# Exploring a minibinder against an ArsR family regulator

The target is an ArsR family transcriptional regulator from the TACK group.

Target sequence: MSSKKSTLKLFKEKIKPKVSEELLKMTREQASMRSKITKALASGPKTIPEIAREIGVDISIVTWYVLTFVRYDVFEPVEQTEDGYWKYRVVGRR

Starting binder: QSMYDVYDRFMSEGNLSPEAKKALRELYKFIVENEDAEEFDEDEFMRLVKNALDYMPPEDILEFLFPDQ

Predicted structure:
Amino acid sequence: MSSKKSTLKLFKEKIKPKVSEELLKMTREQASMRSKITKALASGPKTIPEIAREIGVDISIVTWYVLTFVRYDVFEPVEQTEDGYWKYRVVGRR
Amino acid sequence: QSMYDVYDRFMSEGNLSPEAKKALRELYKFIVENEDAEEFDEDEFMRLVKNALDYMPPEDILEFLFPDQ
């Protein structure tokens, strides 16, 4: 018996446990971090060091998430401080 | 809906950046090229998934890979 659909099912079955677990873990971790950063930004735009200090998370970790969420169109840069740091805000309340 | 339908939707109607579209296209090509294979390069597959995560959320990747879920 065929065929394309049956074979695609086998491909998915072979990868599904590992990939689903990893992606679901990333979904939970990103949702948690997005919530923390969004709460920090509720009072207005902030730089990455300000966000990191407020939420108590290592600055390198916060940098990765902020820039990733910018790429996801969740946050956006809005102005640059005199020290060269960008302030970020949540992309428009829709 | 099928994975092919989700791919078409993301590439045409989604708000994916050019980088996200490139990453998704590469992942899609890998899957299509290997859909009939008895074995495939799992490390390469995971690399392509992680590359897509740089530009699109994991929930979108899950929807693309497992649209029946």

Every structure and binding outcome here comes from prediction, not from measurement.

## Step 1

What does L53→V + P58→Y do to the starting binder?

Predicted affinity is much lower, so the starting design remains the parent. Originally, L53 in helix 3 and P58 in helix 4 both rest against the target's L23 and M26. The variant has no reliable pose. Valine may be too short for this shared patch or tyrosine too bulky, but their effects cannot be separated.

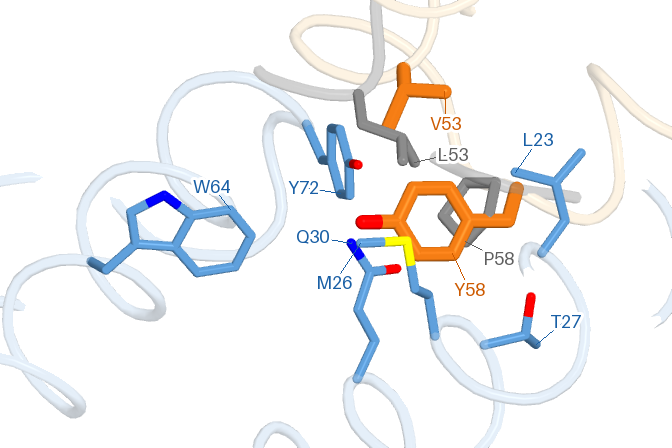
P58→Y and L53→V near target L23, M26, T27, Q30 and Y72, with old side chains gray, new ones orange and target residues blue. Throughout, dashed lines are the polar contacts of just the one model drawn; only those that persist from model to model count as bonds in the text.

## Step 2

How does F45→Q + D54→L + L65→I compare with the parent?

It has lower predicted affinity and is dropped. The parent's F45, in helix 3, covers target F11, I15 and V19, while D54 and L65 form backbone hydrogen bonds with target R71 and K12. The variant cannot be placed confidently. Polar glutamine facing a hydrophobic patch is a plausible cause.

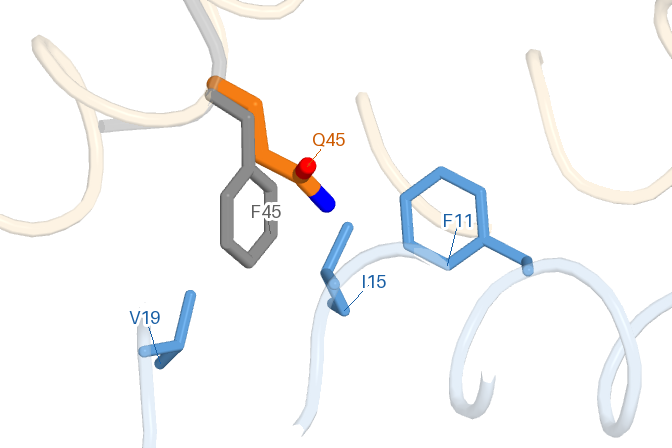
F45→Q laid onto the parent's pose, beside target F11, I15 and V19.

## Step 3

What happens with A23→R, in helix 2?

Predicted affinity is higher, and this variant becomes the parent. Neither alanine nor arginine makes lasting contact with the target, so the contacts do not explain the gain. An indirect effect on the binder's fold or charge is possible.

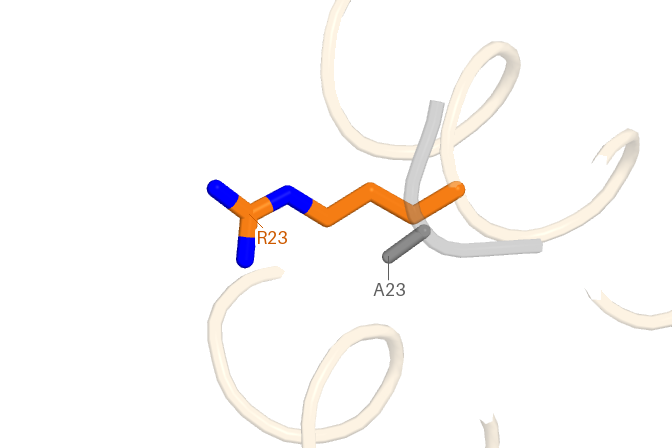
A23→R, with no target residue close enough to be drawn.

## Step 4

Where does I31→Y + F45→N + E59→Y lead?

To much lower predicted affinity, leaving the parent unchanged. In the parent, I31 of helix 2 grazes target L8, F45 meets F11 and I15, and E59 of helix 4 lies against T27. No dependable pose emerges for the variant. A polar amide at 45 is again suspect, though either tyrosine could contribute.

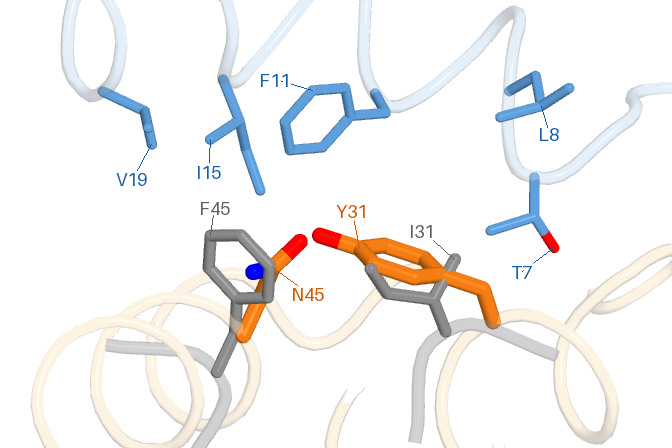
F45→N and I31→Y near target L8, F11, I15 and V19.

## Step 5

What is the effect of E35→Q + L65→I?

The pair lowers predicted affinity and is not kept. In helix 2, E35 only brushes target T7 and L8, whereas glutamine settles against L8. In helix 4, position 65 trades a faint contact with target V19 for a backbone hydrogen bond to K12. Binder M3, D36 and E38 also gain contacts, so the contacts leave the decline unexplained.

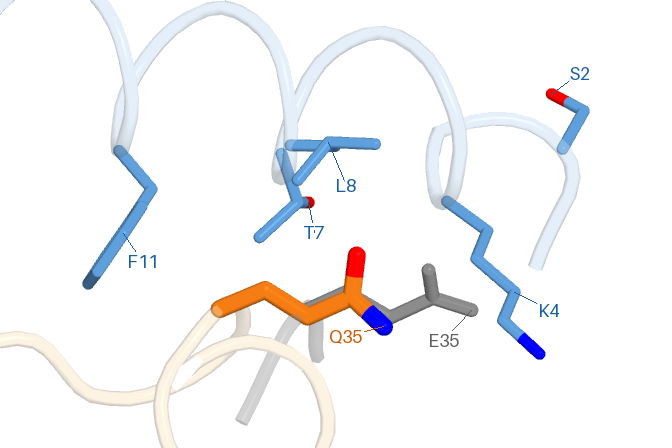
E35→Q near target T7, L8 and F11.

## Step 6

How does the binder respond to E35→W + E59→L + L62→R?

Its predicted affinity is far lower, and the parent stays. Tryptophan reaches target L8, and leucine preserves the contact with T27. In helix 4, L62 lies against target S20, L23 and L24; arginine hydrogen-bonds to S20 and still meets both leucines. Placing a charge beside those hydrophobic side chains may cost more than the bond returns.

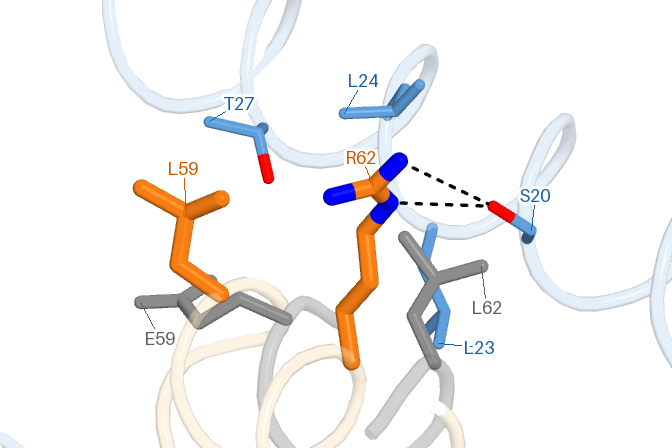
L62→R and E59→L beside target S20, L23, L24 and T27.

## Step 7

What follows from A37→S + E59→D + L65→P?

Much lower predicted affinity, so none is retained. The parent's A37 and L65 only skim target T7 and V19, and E59 leans on T27. The variant's placement is uncertain. Proline lacks a backbone amide hydrogen and may disrupt helix 4 at position 65, although it is not tested alone.

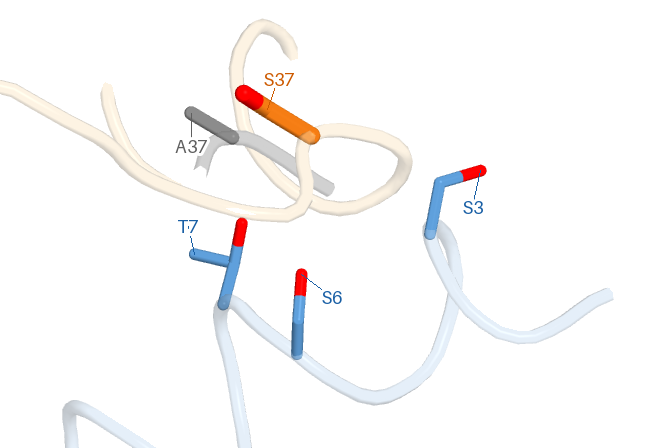
A37→S near target S3, S6 and T7.

## Step 8

How does Y55→W + P58→I fare?

Predicted affinity is much lower, and the pair is discarded. Tryptophan in helix 3 rests on target R71 as tyrosine does. Isoleucine keeps proline's contacts with target T27 and Q30, adding a backbone hydrogen bond to Q30, but loses L23 and M26. The pose shifts: binder L53 also leaves those two residues, and F45 leaves I15. New contacts elsewhere apparently cannot replace this hydrophobic packing.

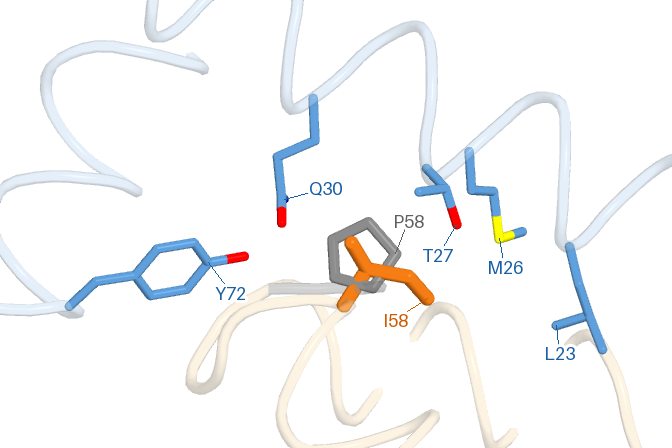
P58→I near target L23, M26, T27, Q30 and Y72.

## Step 9

What does D36→S + D54→L + Y55→L change?

It leaves predicted affinity far lower, so the parent stands. Serine loses D36's marginal contact with target T7. In helix 3, position 54 keeps its backbone hydrogen bond to target R71, but leucine at 55 only grazes R71 and Y72. Losing an aromatic ring and a negative charge near the arginine could both matter.

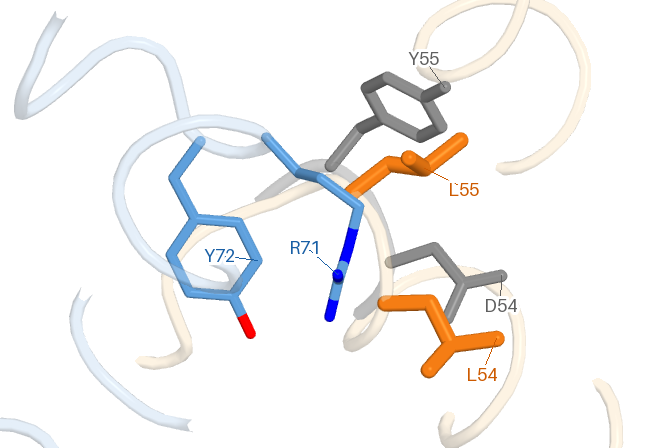
D54→L and Y55→L beside target R71 and Y72.

## Step 10

What comes of Y4→G + F45→D?

The variant is set aside with much lower predicted affinity. The parent's Y4, in helix 1, hardly reaches target L8, while F45 sits on F11 and I15. No reliable pose is found. Aspartate is a poor match for that nonpolar surface, and glycine may also loosen helix 1.

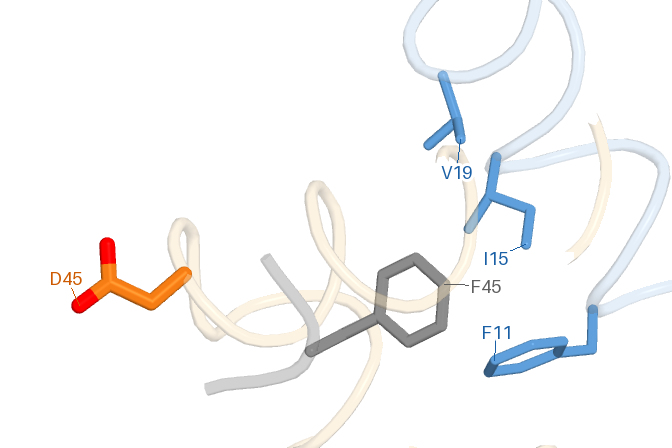
F45→D laid onto the parent's pose, beside target F11, I15 and V19.

## Step 11

How does I31→L + L53→W + P57→W perform?

With predicted affinity far lower, it does not replace the parent. There, I31 skims target L8, L53 meets L23 and M26 and hydrogen-bonds through its backbone to Y72, and the loop residue P57 rests on Y72. The variant has no convincing placement, perhaps because the tryptophans crowd this region.

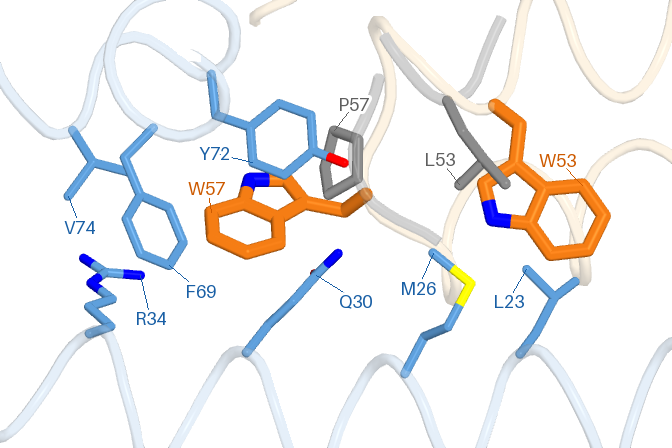
L53→W and P57→W near target L23, M26, Q30 and Y72.

## Step 12

What does F40→Y do in the loop after helix 2?

It gives lower predicted affinity, so phenylalanine stays. Both rings contact target F11 and I15, but with tyrosine present, binder F45 loses F11. Binder M3 and D36 gain contacts with target L8 and T7, without rescuing the result. The added hydroxyl may disturb how the binder's two rings share the hydrophobic patch.

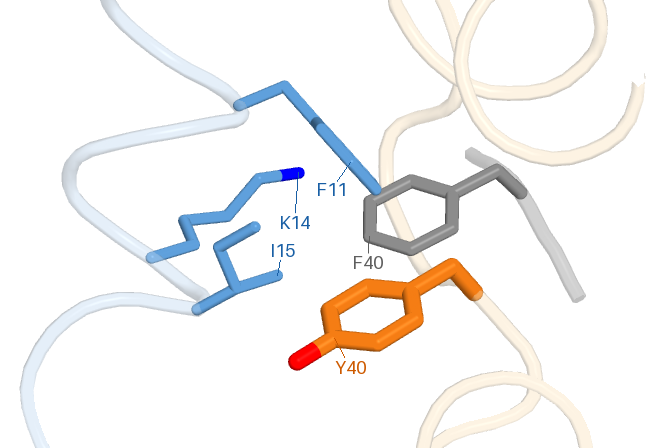
F40→Y beside target F11, K14 and I15.

## Step 13

What results from I31→L + N34→A + E35→L, all in helix 2?

Higher predicted affinity makes this the new parent. Position 31 goes from grazing target L8 to resting against F11, and position 35 firms up its contacts with T7 and L8. Position 34 still only brushes T7. Binder E42 also gains a salt bridge to target K18. Better hydrophobic coverage is a likely explanation, though no single replacement can take the credit.

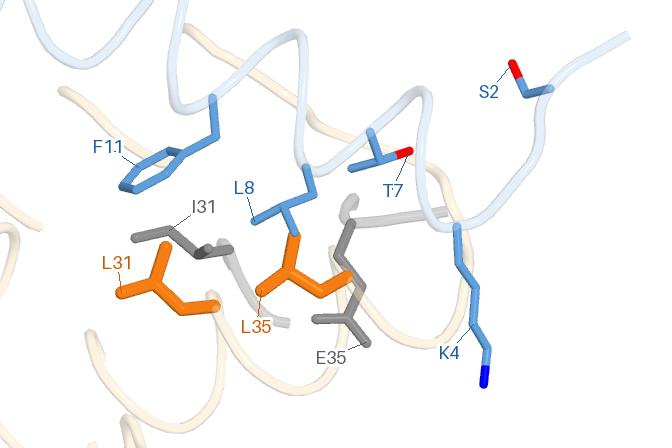
E35→L and I31→L near target T7, L8 and F11.

## Step 14

How does L62→F, in helix 4, affect the design?

Predicted affinity is lower, and leucine is retained. Both side chains meet target S20, L23 and L24, so the contacts reveal no clear cause. A flat, larger ring may fit this surface less well than leucine's branched tip.

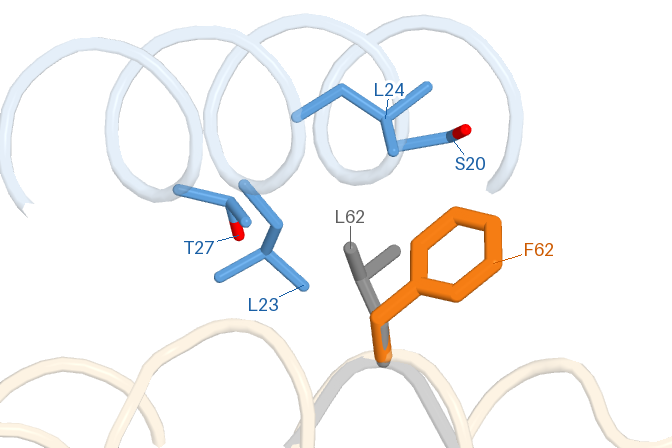
L62→F beside target S20, L23, L24 and T27.

## Step 15

What happens under D36→S + E42→M?

Predicted affinity is about the same, and the parent is kept. Serine gives up a faint contact with target K4. In helix 3, methionine touches target I15 as glutamate does but cannot form the salt bridge to K18, and binder M46 loses target V19. The salt bridge therefore seems dispensable.

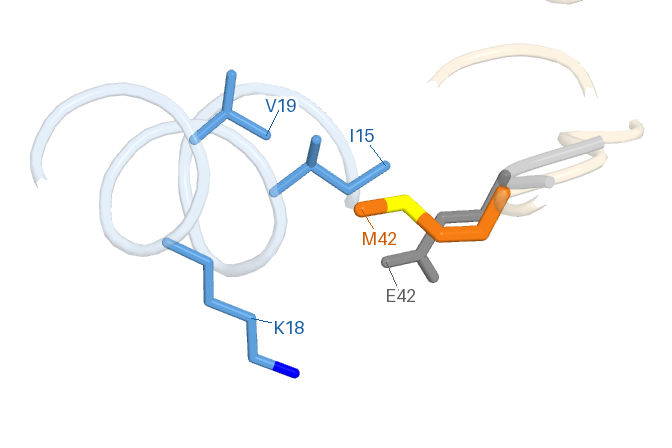
E42→M near target I15, K18 and V19.

## Step 16

Where does L35→M + L65→K leave the binder?

At far lower predicted affinity, so neither is adopted. The parent's L35 covers target T7 and L8, and L65 lightly touches F11, V19 and L23. The variant lacks a trustworthy pose. Methionine is a fairly conservative replacement, making lysine's charge near three hydrophobic residues the likelier, though unproven, cause.

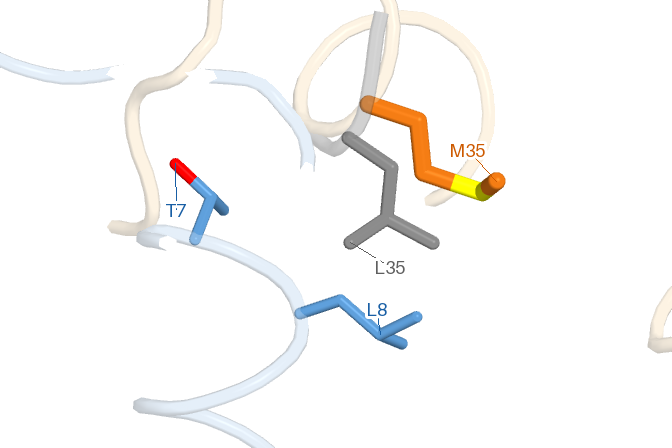
L35→M laid onto the parent's pose, beside target T7 and L8.

## Step 17

What is the effect of N51→K + F66→D?

Predicted affinity is higher, and both pass into the new parent. Position 51, in helix 3, has no stable target contact before or after. In the tail, F66 touches target F11, K16, V19 and S20, while aspartate keeps only K16. Binder E59 gains a backbone hydrogen bond to target T27, and E42 loses its salt bridge. Aspartate may suit the positive K16, but no salt bridge is seen there, and K51 could act indirectly.

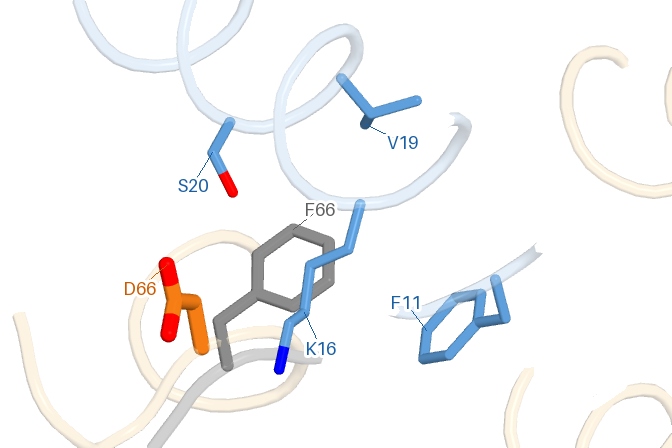
F66→D near target F11, K16, V19 and S20.

## Step 18

How does L31→N + E38→Y + L62→V compare?

Its predicted affinity is much lower, and the parent holds. In that parent, L31 meets target F11, the loop residue E38 touches K4 and hydrogen-bonds to T7, and L62 covers S20, L23 and L24. The variant cannot be placed reliably. Added polarity at 31, the lost carboxylate at 38 and a shorter side chain at 62 could each contribute.

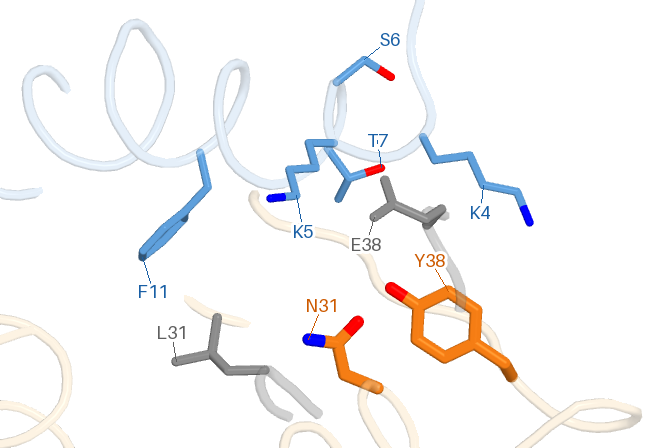
E38→Y and L31→N laid onto the parent's pose, near target K4, T7 and F11.

## Step 19

What does E39→L + L53→R + E59→P bring?

Far lower predicted affinity, so it is not carried forward. The parent's loop residue E39 only skims target T7, but L53 covers L23 and M26, and E59 contacts T27. No dependable pose results. Arginine would put a charge against hydrophobic residues, and proline could disturb the backbone hydrogen bond from position 59 to T27.

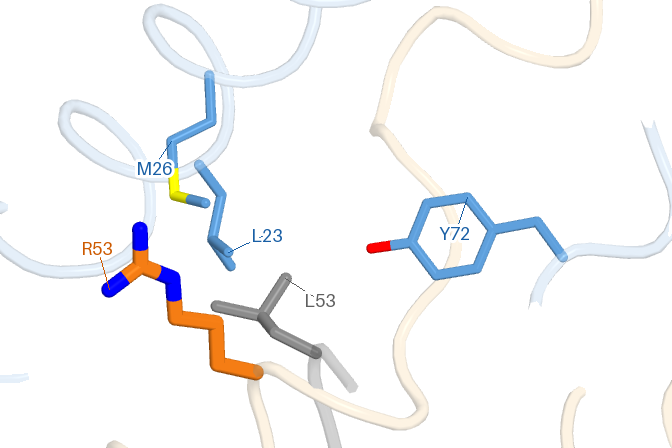
L53→R laid onto the parent's pose, beside target L23, M26 and Y72.

## The best design and what the target wants

The best design comes from step 17 and carries A23→R + I31→L + N34→A + E35→L + N51→K + F66→D. Its modelled interface is confident, and its predicted affinity is much higher than the starting binder's.

Final binder: QSMYDVYDRFMSEGNLSPEAKKRLRELYKFLVEALDAEEFDEDEFMRLVKKALDYMPPEDILEFLDPDQ

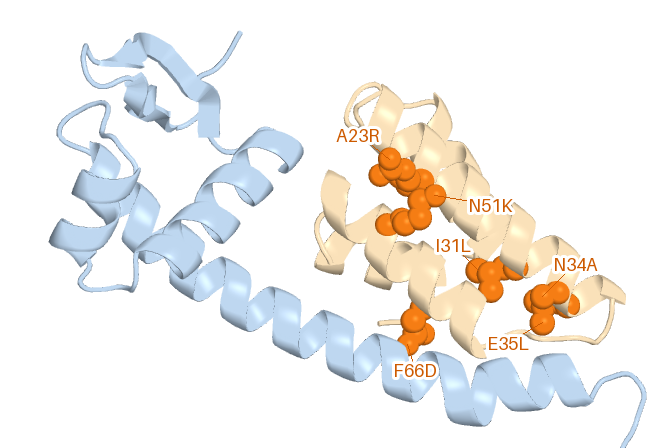
The final complex, with the target pale blue, the binder pale orange and side chains that differ from the start as orange spheres.

The predictions favor closely fitted hydrophobic side chains along the target's helices. Binder L31, L35, F40, F45 and M46 together cover target T7, L8, F11, I15 and V19. Binder L53, P58, I61 and L62 gather around target L23, reaching L24 and M26 as well.

At the edges, the favored design has an aromatic Y55 against target R71 and P57 against Y72, with backbone hydrogen bonds from positions 53, 54 and 56 to that pair. Acidic E38 and D66 lie by target T7 and K16.

The predictions disfavor tyrosine at 40 and phenylalanine at 62, each tested alone. Evidence from combined replacements also argues against polar residues at 45, positive charges at 53, 62 or 65, and exchanging L53 or P58.